A tryptophan on a strand of tomato intracellular ribonuclease LX (RNALX) marks this site, offering a nanobody both a broad ring and a backbone to hydrogen-bond with. Every structure and binding verdict here comes from computation, not experiment.

Target: SQDFDFFYFVQQWPASYCDTRRSCCYPTTGKPDEDFSIHGLWPNYKDGKWPQNCDRESSLDESEFSDLISTMEKNWPSLACPSSDGLKFWSHEWLKHGTCSALNQHAYFQTALDFKTKSNLLQNLNNAGIKPRNGDYYGVESIKKAIEKGVGHTPFIECNVDSQGNHQLYQVYLCVDSSASKFIDCPIFPHGGKCGSKIEFPSFSTNDDHDEF

Starting nanobody: DVQLVESGGGLVQPGGSLRLSCVASGFTFSSYAMGWVRQAPGKGLEWVSDISSGGSTGYADSVKGRFAISRDNAKNTLYLQMNRLKPEDTAVYYCAKDYDSSGWYYPDAFDIAGQGTQVTVSS

Predicted complex (target, then binder):
């Protein structure tokens, strides 16, 4: 039987991934939409510990989820350099986390796609007047409340730092029950990724100053 | 290929000290956050400490004040100084590398590539 307690479901804001000093590379399918994208669905224990790599021989098998690939390219892009498709990123997420989920590959990826749709993060923020816009700052508590209103559960907000030293909305964590059926209150929040009280929510600009690598 | 080689573990009495080392290769060490995770017998992995590429450190509450993480970018080496060791610190300790060089998120952002080093604290 599977012995983990819950999942973190983690989404990232592509503009905040890409506007750091490291920059980023767009996938071969082009610039991602101005929307949150999936980072991963991660089994965890309620005491703060976690499993990983639960079957090192369970390599990613594209034929198991071929019907999902087009949707994953849109919703689960890799921003790593050099530009590529998502297969390396998805293989990493499957081998490290998915093999511990008690789901097969198709179910694992489909479940994460479904939770992205259910979370509806960008719309929930927009309903509270929180929109991606360079130079605007939003209260971290206001961001949490906007997401909680739409999802019914308090998120964890992770920030990173852009190339000019400004703290910004980077990743959003929601918790999912161990049967992968619904959002739950997080038994424990992650540490790190600290935000100030107000942070940017950057636009995913048409300015093309990326790829310093 | 990423290689992380942990060393410095051993058997020590409660109250003792050990210094763990991790020699890294196959990537630009100075560009990545690094960390230590541990696994007690029959338990899941537990985050212990991390250090960003810029030298900012974090510690689990259970080790804060007793452990000190450091890095030497010239030697591609990560260290963990462990003081005032307790029986509950008994575990295999793994060196871990941040997957995407973000330097921010811990238990699930870090990759383990080595065999780990056993630390046993017993009276």
């Amino acid at each position: 039987s599977q012995d983990f307690d819950f999942f973190y479901f983690v989404q990232q804001w592509p503009a905040s991934y890409c506007d750091t000093r490291r920059s980023c590379c767009y996938p071969t399918t082009g610039k991602p939409d101005e929307d949150f994208s999936i980072h991963g669905l991660w089994p965890n224990y309620k005491d703060g510990k976690w499993p990983q790599n639960c079957d090192r021989e369970s390599s990613l098998d594209e034929s198991e989820f071929s019907d999902l690939i087009s949707t994953m390219e849109k919703n689960w892009p890799s921003l790593a350099c050099p530009s590529s498709d998502g297969l390396k990123f998805w293989s990493h997420e499957w081998l490290k986390h998915g093999t511990c989920s008690a789901l097969n590959q198709h179910a694992y990826f489909q479940t994460a796609l479904d939770f992205k749709t259910k979370s509806n993060l960008l719309q929930n923020l927009n309903n509270a007047g929180i929109k991606p816009r360079n130079g605007d700052y939003y209260g971290v508590e206001s961001i949490k409340k906007a997401i909680e209103k739409g999802v019914g559960h308090t998120p964890f907000i992770e920030c990173n730092v852009d190339s000019q030293g400004n703290h910004q909305l980077y990743q959003v964590y929601l918790c999912v029950d161990s049967s992968a059926s619904k959002f739950i209150d997080c038994p424990i929040f992650p540490h790190g990724g600290k935000c100030g009280s107000k942070i940017e929510f950057p636009s995913f600009s048409t300015n093309d100053d990326h790829d310093e690598f | 290929d990423v290689q992380l080689v942990e060393s410095g573990g051993g058997l020590v009495q409660p109250g003792g000290s050990l210094r763990l080392s991790c020699v890294a290769s196959g990537f630009t060490f100075s560009s990545y956050a690094m960390g230590w995770v541990r696994q007690a017998p029959g338990k899941g992995l537990e985050w212990v400490s991390d250090i960003s590429s810029g030298g900012s450190t974090g510690y689990a509450d259970s080790v804060k004040g007793r452990f000190a993480i450091s890095r030497d970018n010239a030697k591609n080496t990560l260290y963990l100084q462990m003081n005032r060791l307790k029986p509950e610190d008994t575990a295999v300790y793994y060196c871990a590398k941040d997957y995407d060089s973000s330097g921010w998120y811990y238990p699930d952002a870090f990759d383990i590539a080595g065999q780990g080093t056993q630390v046993t604290v017993s009276s």

Numbering runs sequentially along each chain, not by an antibody scheme. The tryptophan, target W50, meets binder framework residues V37 and L45. The binder's long third loop, CDR3, reaches across target R22, W42, H92, K96 and H97. Each design is made from, and compared with, the best so far, called the reference.

## Design 1: D98E and Y105F

In CDR3, D98 has no lasting target contact, and Y105 grazes target H191. Is this variant predicted to bind worse than the reference? Probably yes, so both edits are dropped.

Neither new side chain holds a contact, and the pose shifts. The contacts do not reveal which edit matters.

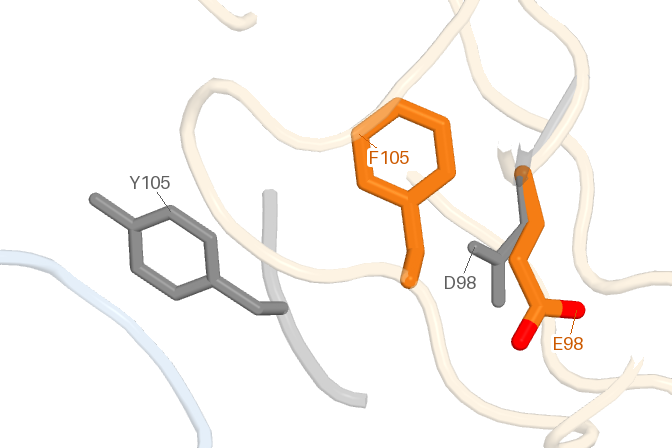
Y105F and D98E, with the old binder laid onto the new pose, old side chains gray and new ones orange; target residues, blue elsewhere, are too distant to draw. In every panel, a dashed line is a polar contact in that particular model; some don't hold up in repeat predictions, and the text doesn't count them.

## Design 2: W104M and A109Q

Binder W104 rests against target N160, V161 and G193, while binder A109 brushes target K96. Quick check on the prediction: gain, loss, or wash? A wash, and the reference stays.

M104 covers a similar patch. Q109 meets target H39 and W42 and hydrogen-bonds to Y173, but added contacts need not improve a design.

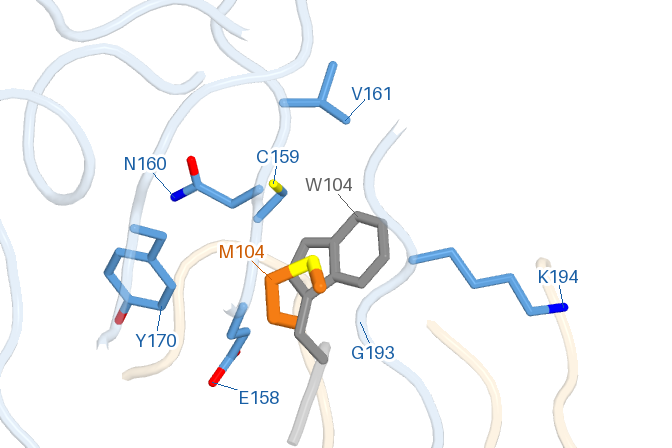
W104M beside target E158, N160, V161, Y170 and G193.

## Design 3: D98E and Y99F

Binder D98 lacks a steady partner, and its neighbor Y99 leans on target H92. Which word fits the predicted binding, stronger or weaker? Slightly stronger, so both edits carry forward.

E98 forms a salt bridge with target R22, plausibly because glutamate reaches farther than aspartate. F99, without the hydroxyl, lies against both F89 and H92 on a target helix. Either edit could be responsible.

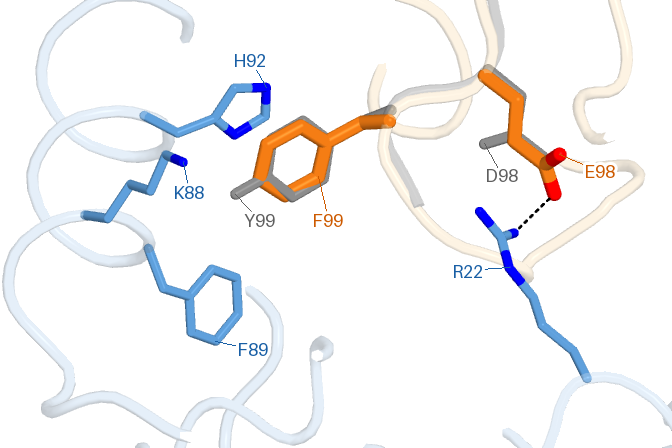
Y99F and D98E with target R22, K88, F89 and H92.

## Design 4: S53E and F99Y

S53, in the binder's CDR2, has no steady contact, while F99 touches target F89 and H92. Is this variant expected to bind worse? No, slightly better, and it becomes the reference.

E53 also finds no steady partner. The restored Y99 keeps only target H92, and binder D111 stops packing against that histidine. These contacts do not explain the gain.

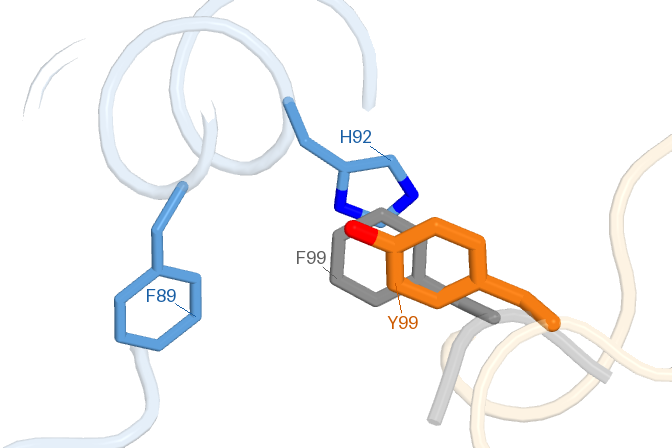
F99Y beside target F89 and H92.

## Design 5: S102W

S102, in CDR3, just reaches target Y17 and Y170. Does the model give a gain, a loss, or a wash? A wash, so serine stays.

W102 spreads over target Q12, Y17, H39 and S78 to A80, and its backbone bonds to Y170. There appears to be room for a large ring, but little reward for filling it.

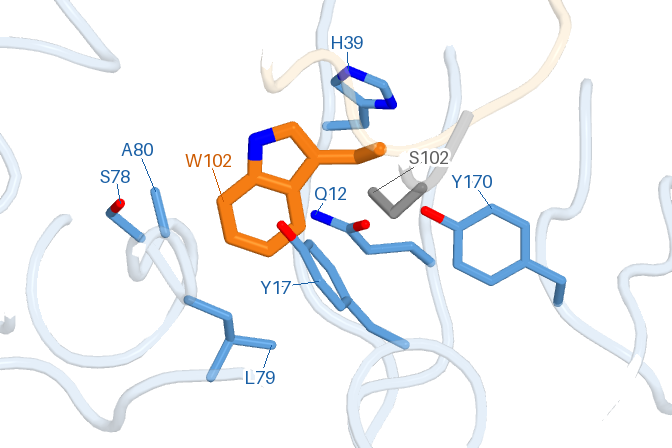
S102W among target Q12, Y17, H39, L79 and Y170, with the old binder laid onto the new pose.

## Design 6: A33Y and E53S

Neither A33, in the binder's CDR1, nor E53 holds a target contact. Is predicted binding stronger or weaker? Neither; it is about equal, and the reference stands.

Y33 and S53 make no steady contact either, which may be why little changes, despite new backbone hydrogen bonds from CDR3 to target Y17 and R22.

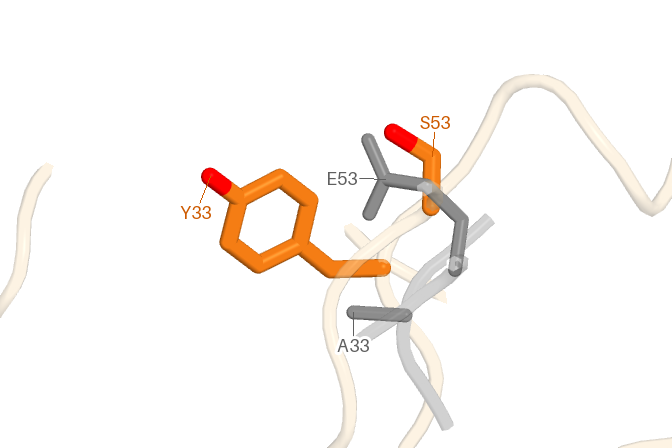
E53S and A33Y, with no target residue near enough to draw.

## Design 7: E53S and I112V

Binder E53 has no steady partner, and I112, at the end of CDR3, skims target Q52. Is this variant modelled as a worse binder? Yes, it is worse, and is set aside.

V112 still skims Q52, and S53 stays unengaged. The smaller valine might support the loop less well, but the contacts show no cause.

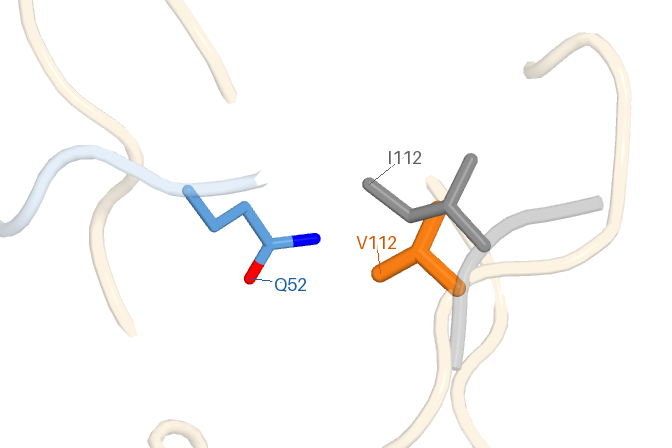
I112V next to target Q52.

## Design 8: E53S and S102T

Binder E53 is unengaged, while S102 lightly touches target Y17 and Y170. Gain, loss, or wash in predicted binding? A wash, and neither edit is kept.

T102 hydrogen-bonds to target H39, nestles against it and F89, and bonds through its backbone to Y170. Binder V37 and W47 lose their packing on target W50, however, which may offset those additions.

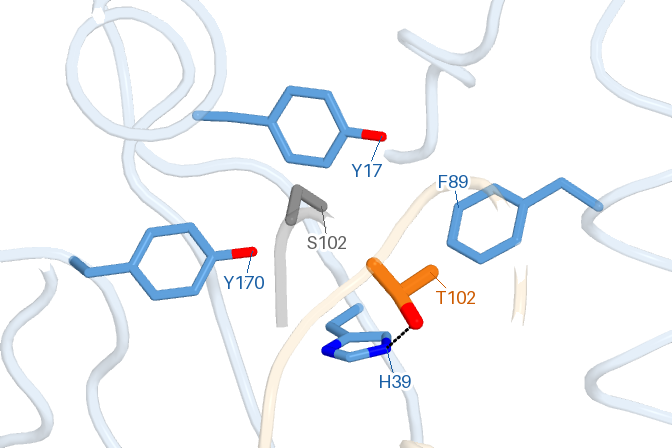
S102T with target Y17, H39, F89 and Y170, the old binder laid onto the new pose.

## Design 9: W104Y

In the reference, binder W104 lies against target E158, G192 and G193, with a backbone hydrogen bond to E158. Pick the word for computed binding: stronger or weaker? Stronger, and this design becomes the reference.

Y104 only grazes target E158, while binder S102 gains a backbone hydrogen bond to target Y170. This lone edit earns the credit. Perhaps the smaller ring lets the loop settle better, even as its own contacts dwindle.

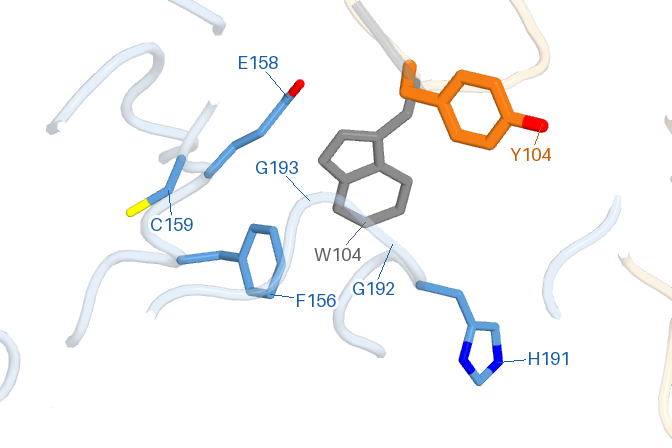
W104Y near target F156, E158, H191, G192 and G193.

## Design 10: A33D, E53S and Y104W

Binder A33 has no steady contact, while E53 and Y104 brush target R22 and E158, respectively. Is the variant predicted to bind worse? Yes, so the reference holds.

D33 and S53 lack partners, and W104 regains its former contacts. Binder D100 gains a salt bridge to target R22, but binder D108 loses its backbone bond to target K96. Undoing W104Y plausibly contributes to the loss.

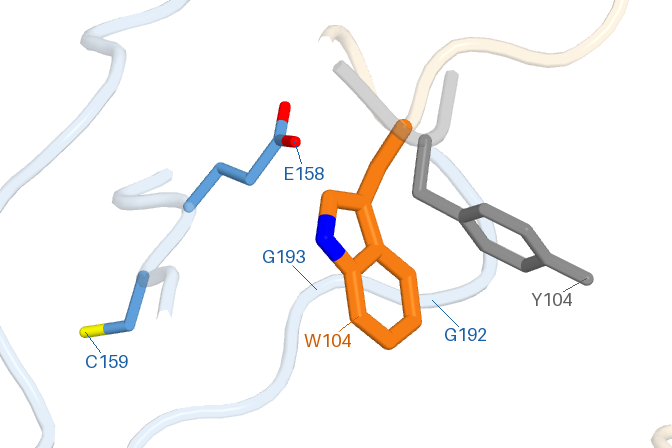
Y104W beside target E158, C159, G192 and G193.

## Design 11: D100Y and Y105W

Binder D100 skims target Y17 and R22, and binder Y105 now sits against target W42, Y173 and P190. Is the forecast a gain, a loss, or a wash? A wash, so neither edit stays.

Y100 hydrogen-bonds to target Q12 and contacts Y17, H39 and F89. W105 moves to target H191 and G192. Binder S102 loses its hold on target Y17 and Y170, and binder P107 leaves target W50, suggesting an even trade.

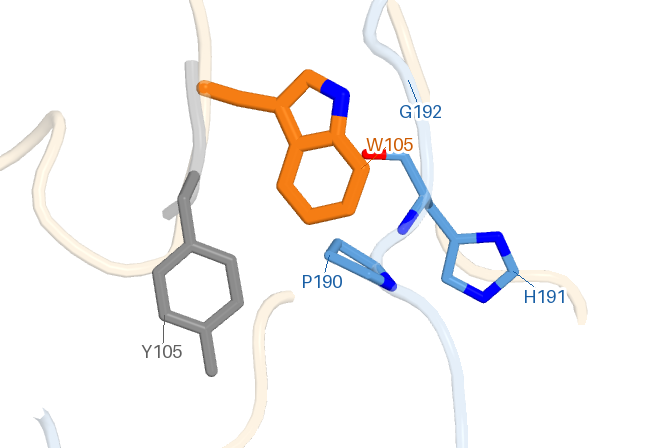
Y105W with target P190, H191 and G192, the old binder laid onto the new pose.

## Design 12: E53S, G103A and Y104W

All three binder residues make glancing target contacts: E53 with R22, G103 with E158 and Y170, and Y104 with E158. Is expected binding stronger or weaker? About equal, leaving the reference unchanged.

A103 also brushes target Q171 and Y173, and W104 rests on target G192 and G193. New hydrogen bonds from binder S101 to target H39 and Y170 may compensate for contacts that binder S102 loses.

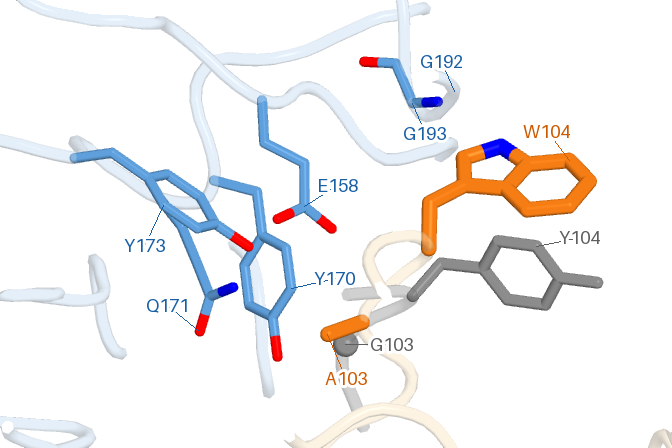
Y104W and G103A among target E158, Y170, Q171, Y173, G192 and G193.

## Design 13: E53S, S102Y and Y104W

Binder S102 touches target Y17 and bonds through its backbone to Y170, while binder E53 and Y104 graze target R22 and E158. Does the model make this variant a worse binder? No, it is equivalent, and the reference stays.

Y102 keeps the backbone bond but loses the packing, and W104 makes only faint contact. That preserved bond, which needs no particular side chain, may help explain the tie.

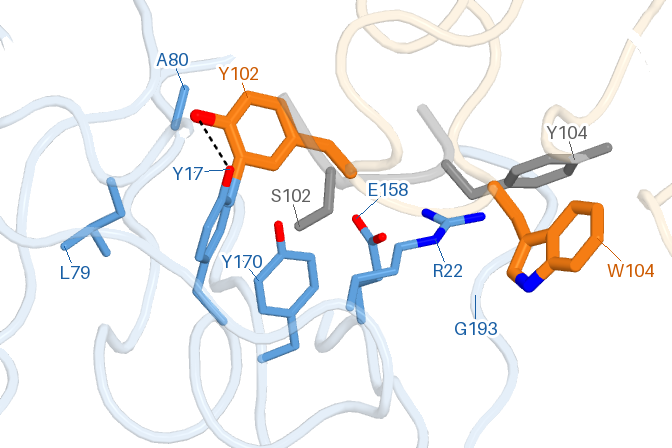
S102Y and Y104W with target Y17, R22, E158, Y170 and G193.

## Design 14: E53S, Y104W and A109G

Binder E53, Y104 and A109 lightly touch target R22, E158 and K96, respectively. Quick check on computed binding: gain, loss, or wash? A loss, and the edits are dropped.

G109 still brushes target K96, but S53 and W104 have no steady contact, and binder S102 lets go of target Y17 and Y170. Glycine may loosen the loop, though its effect cannot be separated from the other edits.

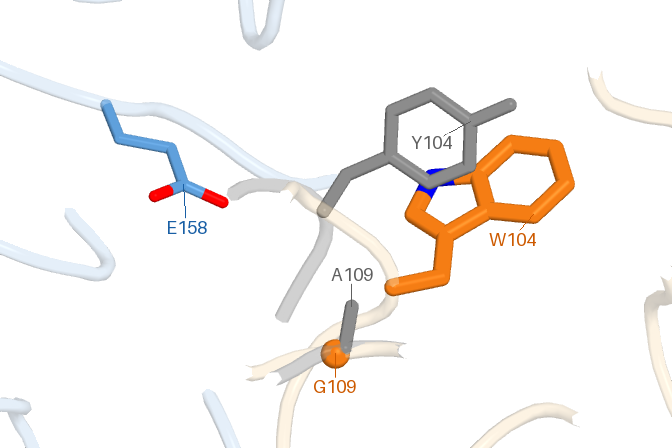
Y104W and A109G with target E158.

## What this target wants

The best overall is design 9, carrying S53E, D98E and W104Y. It is predicted to bind far better than the start, with moderate confidence in the modelled interface.

Final nanobody: DVQLVESGGGLVQPGGSLRLSCVASGFTFSSYAMGWVRQAPGKGLEWVSDISEGGSTGYADSVKGRFAISRDNAKNTLYLQMNRLKPEDTAVYYCAKEYDSSGYYYPDAFDIAGQGTQVTVSS

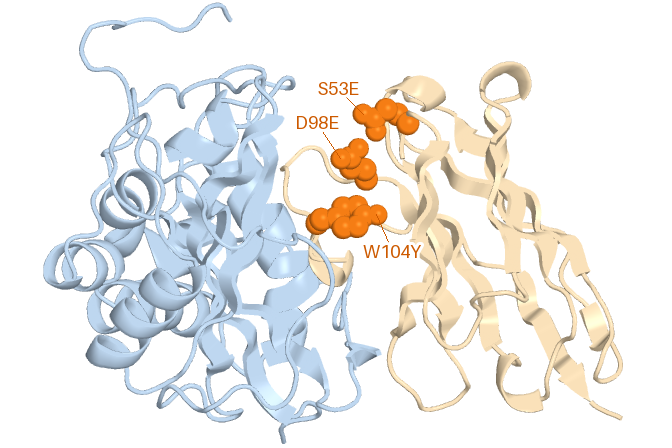
The whole final complex, with the target pale blue, the binder pale orange and side chains that differ from the start as orange spheres.

The predictions favor nonpolar and aromatic side chains around target W50, supplied by binder V37, L45, W47, Y106 and P107. They also favor acids facing the target's basic residues and histidines: binder E98 for R22, D108 for H39 and H97, and D111 for H92 and K96. Binder Y99 lays a ring on target H92, and binder Y105 does so on target W42, Y173 and P190. Many of these positions are never edited, so their roles rest on modelled contacts alone.

The clearest predicted preference is tyrosine over tryptophan at binder position 104, although some combinations with tryptophan tie. Serine suffices at 102, and the value of E53 is never isolated. The predictions give reason for caution about trimming binder A109 or I112, or removing the Y105 hydroxyl, though each is tested only alongside other edits. They offer no support for adding bulk merely to touch more of the target.